Interviewer: This site mixes hydrophobic side chains and exposed strand backbone with charged loops and helices. How does a binder cover the greasy parts while satisfying the polar groups beside them? The target is a TIGR04282 family arsenosugar biosynthesis glycosyltransferase from a Cyclobacteriaceae bacterium.

Its sequence is: MRNTLIVFARKPQRGKVKTRLANTIGIEKAFSTYKQLLNNTLEIAKKAQAQLKVYWSESTNYTDGVIQKGNDLGERMYNAFVSELNGESKVCLLGSDVPYITVEIIDKSFEHLGTNDIVFGPSKDGGYYLVALKTNPPSELFLNKKWSHDKVLEEALEVCKRNNLKVHLMQTLLDIDTKEDYEEWTRS

The starting nanobody, numbered sequentially along its chain, is: QVQLVETGGGSVQAGDSLTLSCAASERTYNIFDVGWYRQVPGKEREPVAALYLKYDFTNYADSVEGRFTISRDNAKNTMYLRMSSLKPEDTAVYYCAALLLVGVLGLGEYWGQGTQVTVSS

Structure prediction before any mutation:
């Protein structure tokens, strides 16, 4: 099986990325922080044992990539998986602002698909920073879902249980949402 | 600070069972991930079992799945690893751990002293 790594990224735009962080450190520094996070994620992703494909939220000159298709995050993820899964592939989808991501986490997620149907990387906020599959997911996993809340992964696990999917979880990681989070990340 | 103490190790025959205990001094269960690791001399520690407290969800290494069970007794602030159908290749020092997120609080990882498990053929 071939490994494909998707990085889902928002187009870098002042005032449209890291808006919560921008409320404490200003639009310019929040924009710069988003670019740092994105570039860090891409540098780690390039080192993984997978073909990297960047999926952009909209057309951009920032790097090469594919444009996400769908009306919401769930449709966009579902369509990306269906597009990249071809019966001979493992596909891992990673967020663009995962400051503590490592090559080992990514490579191990593909390894865990050897004996599991799906792998998630939990975020501390109740979502996930990573989801990996080797077969087309049930539509219920991604379609007609709400995404901006603290039970996203909990609901996904319930869907997996109902569909008899064997799940593996990677280590839980933090997001950067505040000035304090950013300062802690840069000290490490 | 958090102290973790493993007990229950020992020498057994292949096919036997053992239960390891990990007693925590405080606050271990304010941490998102807890689990058991093992180490054979000359090799790196490897994960054996993990418990995700928010989701009441467990992972196991492929080599132990179906044979080992991680569990927790909140009243005693103690985590367990019940090991059945033990094999010589399960011989290792077993560590319990409370693993913090990388970079979360600067707290790092909390590890017990380790307890030896030896399985004779």
């Amino acid at each position: 099986m071939r490994n494909t790594l998707i990085v889902f990224a928002r187009k870098p735009q002042r005032g449209k990325v890291k808006t919560r962080l921008a409320n404490t450190i200003g639009i310019e520094k929040a924009f710069s922080t988003y670019k740092q996070l994105l570039n860090n994620t891409l540098e780690i992703a390039k080192k993984a044992q997978a073909q990297l494909k960047v999926y952009w939220s909209e057309s951009t000159n920032y790097t090469d990539g594919v444009i996400q298709k769908g009306n919401d995050l769930g449709e966009r993820m579902y369509n990306a998986f269906v597009s990249e899964l071809n019966g001979e592939s493992k596909v891992c989808l990673l967020g663009s602002d995962v400051p503590y991501i490592t090559v080992e986490i990514i490579d191990k997620s593909f390894e865990h698909l050897g004996t599991n149907d799906i792998v998630f990387g939990p975020s501390k906020d109740g979502g996930y920073y990573l989801v990996a599959l080797k077969t087309n997911p049930p539509s219920e996993l991604f379609l007609n879902k709400k995404w901006s809340h603290d039970k996203v992964l909990e609901e996904a696990l319930e869907v997996c249980k109902r569909n008899n999917l064997k799940v593996h979880l990677m280590q839980t990681l933090l997001d950067i949402d505040t000035k304090e989070d950013y300062e802690e990340w840069t000290r490490s | 600070q958090v102290q973790l103490v493993e007990t229950g190790g020992g020498s057994v025959q292949a096919g036997d069972s053992l239960t390891l205990s990990c007693a925590a001094s405080e606050r271990t269960y304010n941490i998102f991930d807890v689990g058991w690791y093992r180490q054979v001399p000359g090799k790196e520690r490897e994960p054996v079992a993990a418990l995700y407290l928010k989701y009441d969800f467990t992972n196991y290494a492929d080599s132990v799945e179906g044979r080992f069970t991680i569990s927790r007794d909140n009243a005693k602030n103690t985590m367990y690893l019940r090991m059945s159908s033990l094999k010589p290749e399960d011989t290792a020092v077993y560590y319990c751990a409370a693993l913090l997120l990388v970079g979360v609080l600067g707290l790092g990882e909390y590890w017990g002293q380790g307890t030896q498990v030896t399985v004779s053929s």

Designer: Every structure and outcome here is predicted, not measured. At the start, CDR2 residues Y52, F57 and N59 lie along target V167 to M170, and Y55 rests against target L153, E154 and L157. In CDR1, F32 meets target K124, and D33 hydrogen-bonds to target T172.

Interviewer: What happens with Y52F and G103S?

Designer: That candidate ranks worse than the start. Phenylalanine keeps the contact with target L169 and M170 but lacks the hydroxyl that bonds to their backbone. Position 103, in CDR3, has no lasting contact either way. Either mutation could be responsible.

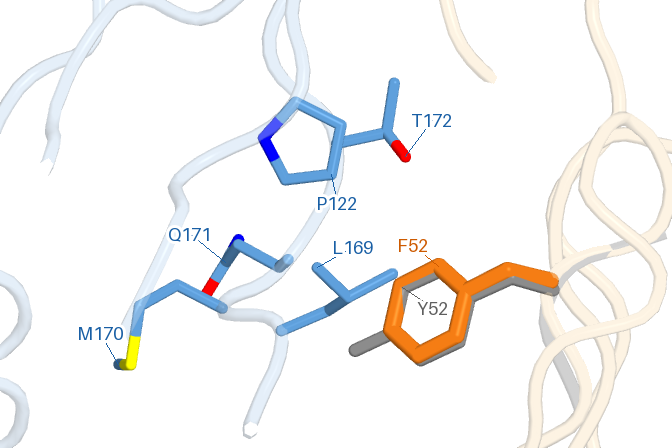
Y52F beside target L169 and M170, with the old side chain gray, the new one orange and target residues blue. Dashes in these pictures mark polar contacts in a single prediction; the discussion ignores those that don't recur across predictions.

Interviewer: And K54R with G106K?

Designer: The pair is predicted to boost binding and is kept. In CDR2, K54 only grazes target G126 and D150, whereas arginine, with its branched array of donors, hydrogen-bonds to the backbone of target K124 and D150. In CDR3, K106 gains contact with target Y100. Both may contribute.

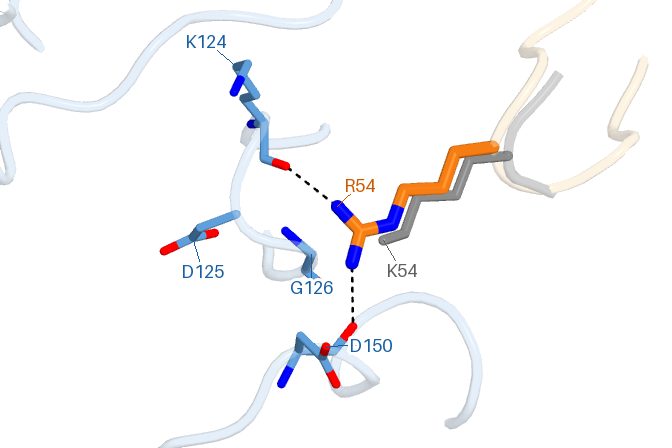
K54R near target K124, G126 and D150.

Interviewer: From there, what about Y52I, N59I and L99N?

Designer: They are computed to be strongly unfavorable and are dropped. No reliable binding arrangement emerges. Isoleucine side chains cannot make the hydrogen bonds that Y52 and N59 offer the target backbone, which may matter. Beforehand, L99 in CDR3 only brushes target T172.

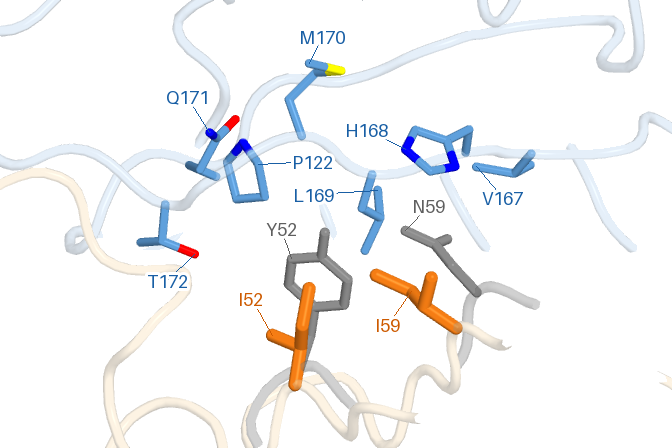
Y52I and N59I beside target H168, L169 and M170.

Interviewer: How about Y52A with K106R?

Designer: This ranks far worse. Tyrosine covers target P122, L169 and M170, but alanine scarcely reaches L169. Although R106 forms a salt bridge with target E184, the binder shifts, and its framework D62 loses a hydrogen bond to target T115.

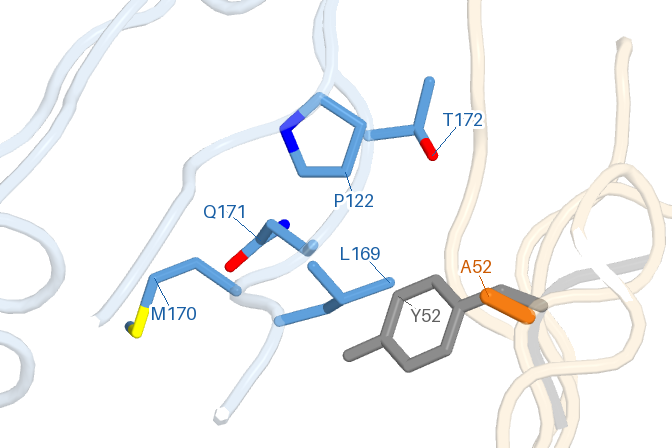
Y52A near target P122, L169 and M170.

Interviewer: Suppose Y52A comes with L53I and L105V?

Designer: That is predicted to destabilize the complex greatly. V105 in CDR3 gains contact with target E180, D181 and E184, while position 53 in CDR2 has no steady partner. Again A52 hardly meets target L169 and the D62 bond disappears, which suggests the missing ring is the shared problem.

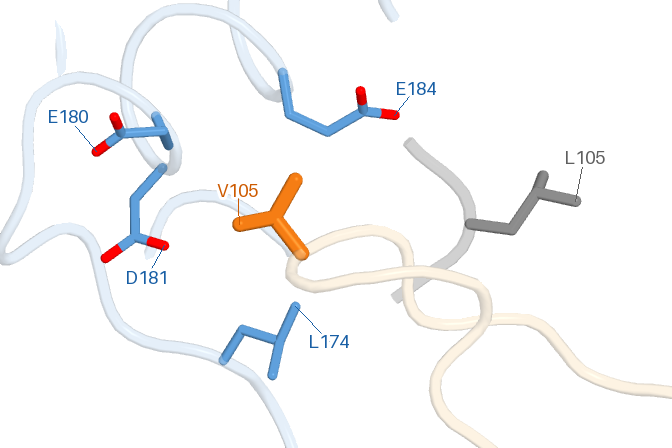
L105V near target E180, D181 and E184, with the old binder laid onto the new pose.

Interviewer: What do N59F and G103V do?

Designer: They rank far worse, with no dependable placement of the binder. N59 lies against target H168 and bonds to the L169 backbone. Phenylalanine is bulkier and cannot supply that bond, though losing a flexible glycine in CDR3 could also hurt.

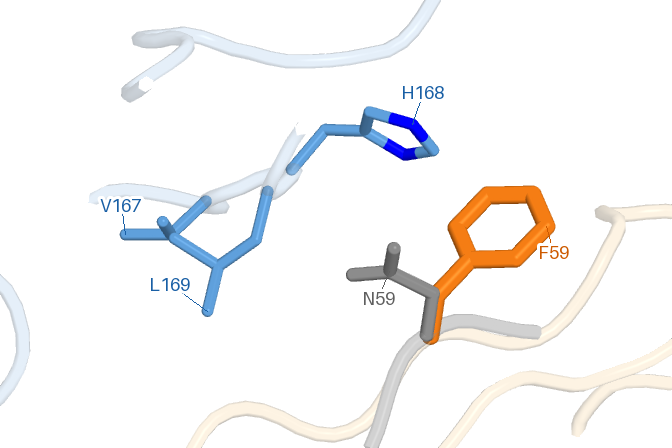
N59F near target V167, H168 and L169, with the variant laid onto the earlier pose.

Interviewer: And Y29E with Y52F?

Designer: This pair is computed to be favorable and becomes the best design so far. F52 stays against target L169 and M170, giving up the backbone bonds and the P122 contact. Position 29 in CDR1 has no steady contact before or after. The contacts don't explain the gain, but the hydroxyl appears dispensable here.

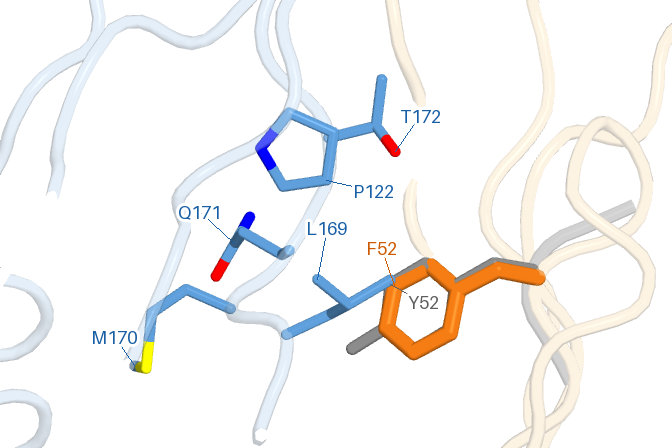
Y52F alongside target P122, L169 and M170.

Interviewer: What comes of F57S and L99Q?

Designer: They are predicted to diminish binding sharply, leaving the binder's position uncertain. In the best design so far, F57 covers target V167 and L169, and L99 rests on target T172. Polar replacements plausibly sacrifice that hydrophobic contact.

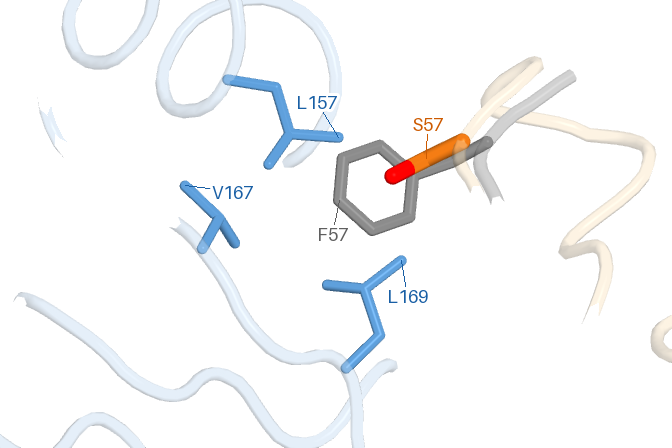
F57S near target L157, V167 and L169.

Interviewer: How do F57H, L100A and L105I fare?

Designer: They are predicted to stabilize the complex, and all carry forward. Histidine keeps a ring against target V167 and L169 while adding a hydrogen bond to the V167 backbone, a plausible but unisolated benefit. Binder position 100 has no steady contact. L105 by now touches target E180, D181 and E184, whereas I105 meets only E184.

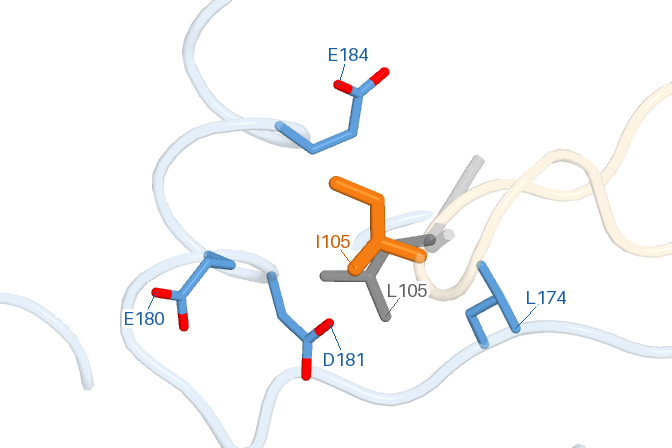
L105I beside target E180, D181 and E184.

Interviewer: What about F52N, H57I and N59W?

Designer: The candidate ranks far worse and has no trustworthy pose. It removes the ring over target L169 and M170, along with the side chains that bond to the backbone of V167 and L169. Tryptophan may also be too large, but these effects can't be separated.

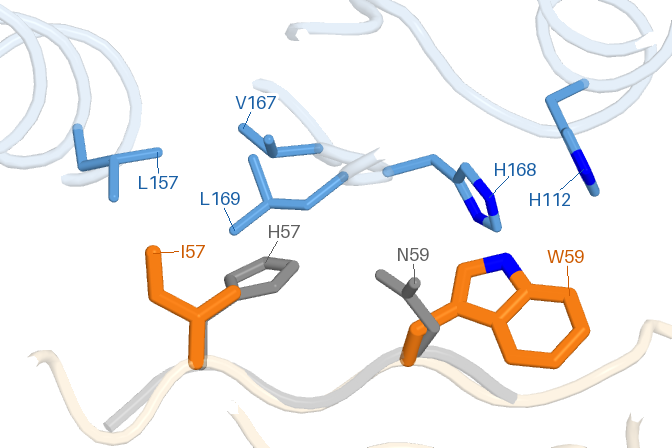
N59W and H57I near target V167, H168 and L169, with the variant laid onto the earlier pose.

Interviewer: And F52Y with I105R?

Designer: Predicted binding is essentially unchanged, so neither is kept. Y52 regains its bonds to the backbone of target L169 and M170. R105 trades contact with target E184 for contact with E180 and a salt bridge to D181. These polar gains may merely repay the cost of displacing water.

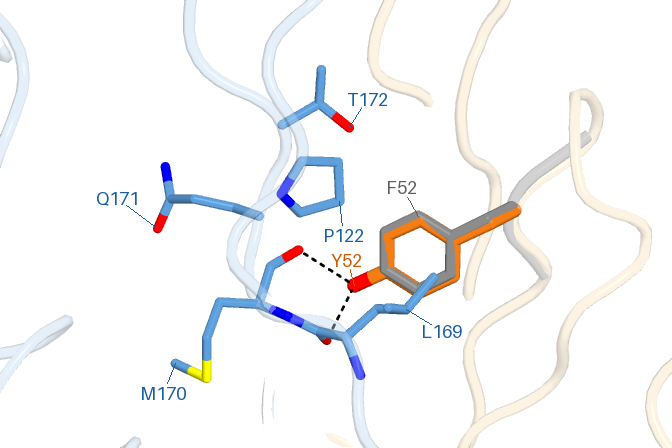
F52Y beside target L169 and M170.

Interviewer: What follows from H57W and N59L?

Designer: They are computed to be highly unfavorable, and the binder cannot be placed with confidence. Leucine is close to asparagine in size but cannot replace its bond to the target L169 backbone. Tryptophan may crowd the spot where histidine bonds to target V167.

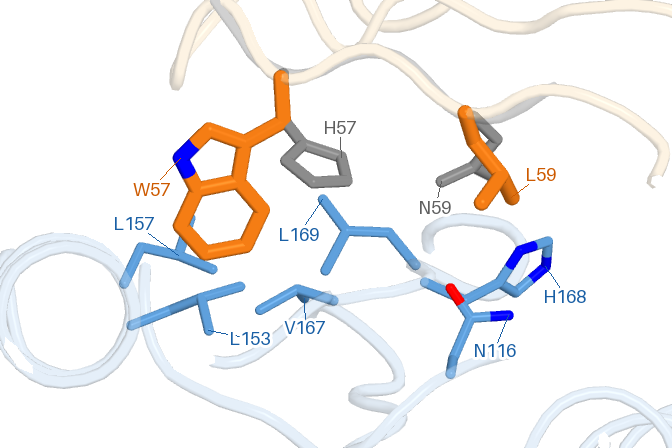
H57W and N59L near target V167, H168 and L169, with the variant laid onto the earlier pose.

Interviewer: How does F32L with H57F compare?

Designer: It ranks about level and isn't adopted. F32 lies against target K124, but L32 only skims K124 and T172, and binder L99 loses its T172 contact. F57 gives up the target V167 bond while extending its contact to L157. Gains and losses may cancel.

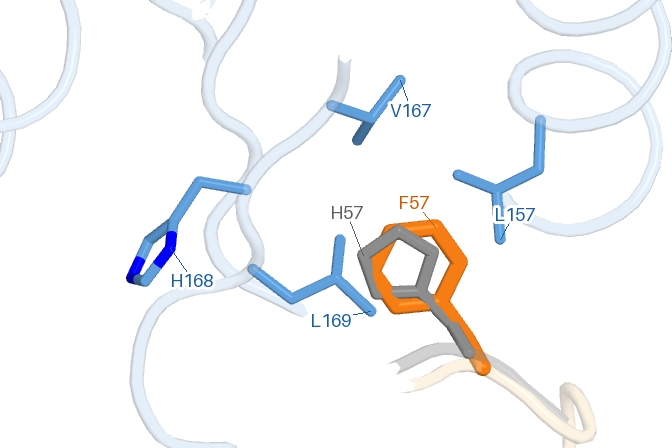
H57F beside target L157, V167 and L169.

Interviewer: And H57F with F52A?

Designer: That combination is predicted to diminish binding severely. F57 still covers target V167 and L169, without the hydrogen bond, but A52 leaves target M170 and scarcely reaches L169. Since phenylalanine at 57 is tolerated in other candidates, the lost ring at 52 is the likelier cause.

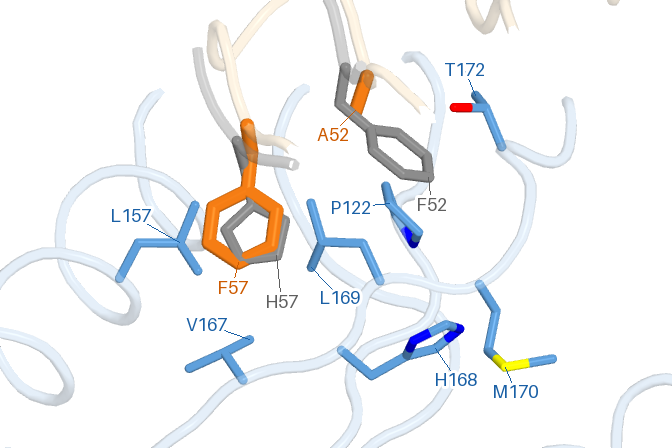
H57F and F52A near target V167, L169 and M170.

Interviewer: What about L53P, V104P and E109I?

Designer: They rank better and are kept. None of these positions, in CDR2 and CDR3, steadily touches the target before or after, though binder F32 gains contact with target T172. Prolines might stiffen the loops in a useful shape, but the contacts don't establish that.

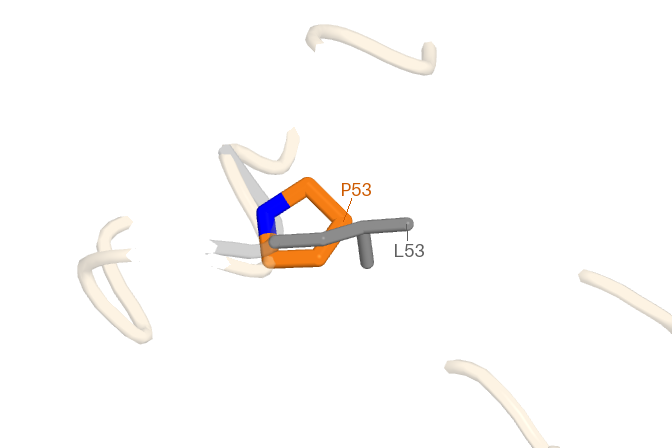
L53P, with no target residue close enough to be drawn.

Interviewer: Which design is best overall?

Designer: The one carrying Y29E, Y52F, L53P, K54R, F57H, L100A, V104P, L105I, G106K and E109I. It ranks far better than the start, and its interface is confidently predicted.

Its sequence is: QVQLVETGGGSVQAGDSLTLSCAASERTENIFDVGWYRQVPGKEREPVAALFPRYDHTNYADSVEGRFTISRDNAKNTMYLRMSSLKPEDTAVYYCAALALVGPIKLGIYWGQGTQVTVSS

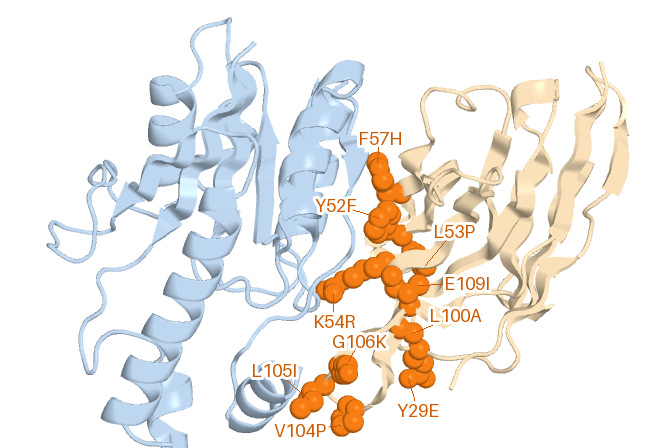
The whole final complex, with the target pale blue, the binder pale orange and side chains that differ from the start as orange spheres.

Interviewer: So what does this target want from a binder?

Designer: The predictions favor a CDR2 that covers target V167 to M170 and bonds to its backbone. That means phenylalanine or tyrosine at binder position 52, histidine or phenylalanine at 57, and asparagine at 59. Nearby, R54 bonds to the backbone of target K124 and D150, and Y55 covers the helix around target L157.

Around that core, binder F32, D33 and L99 gather at target T172, while I105 meets target E180 and E184, and L107 meets target L173 and L174. Binder K106 and E65 form salt bridges with target E184 and K166 respectively, and D62 bonds to target T115.

The predictions disfavor candidates that lose the ring at 52, put serine, isoleucine or tryptophan at 57, or make 59 hydrophobic. Extra contacts with the acidic helix around target E184 don't rescue alanine at 52. Because the mutations come in groups, these preferences remain inferences.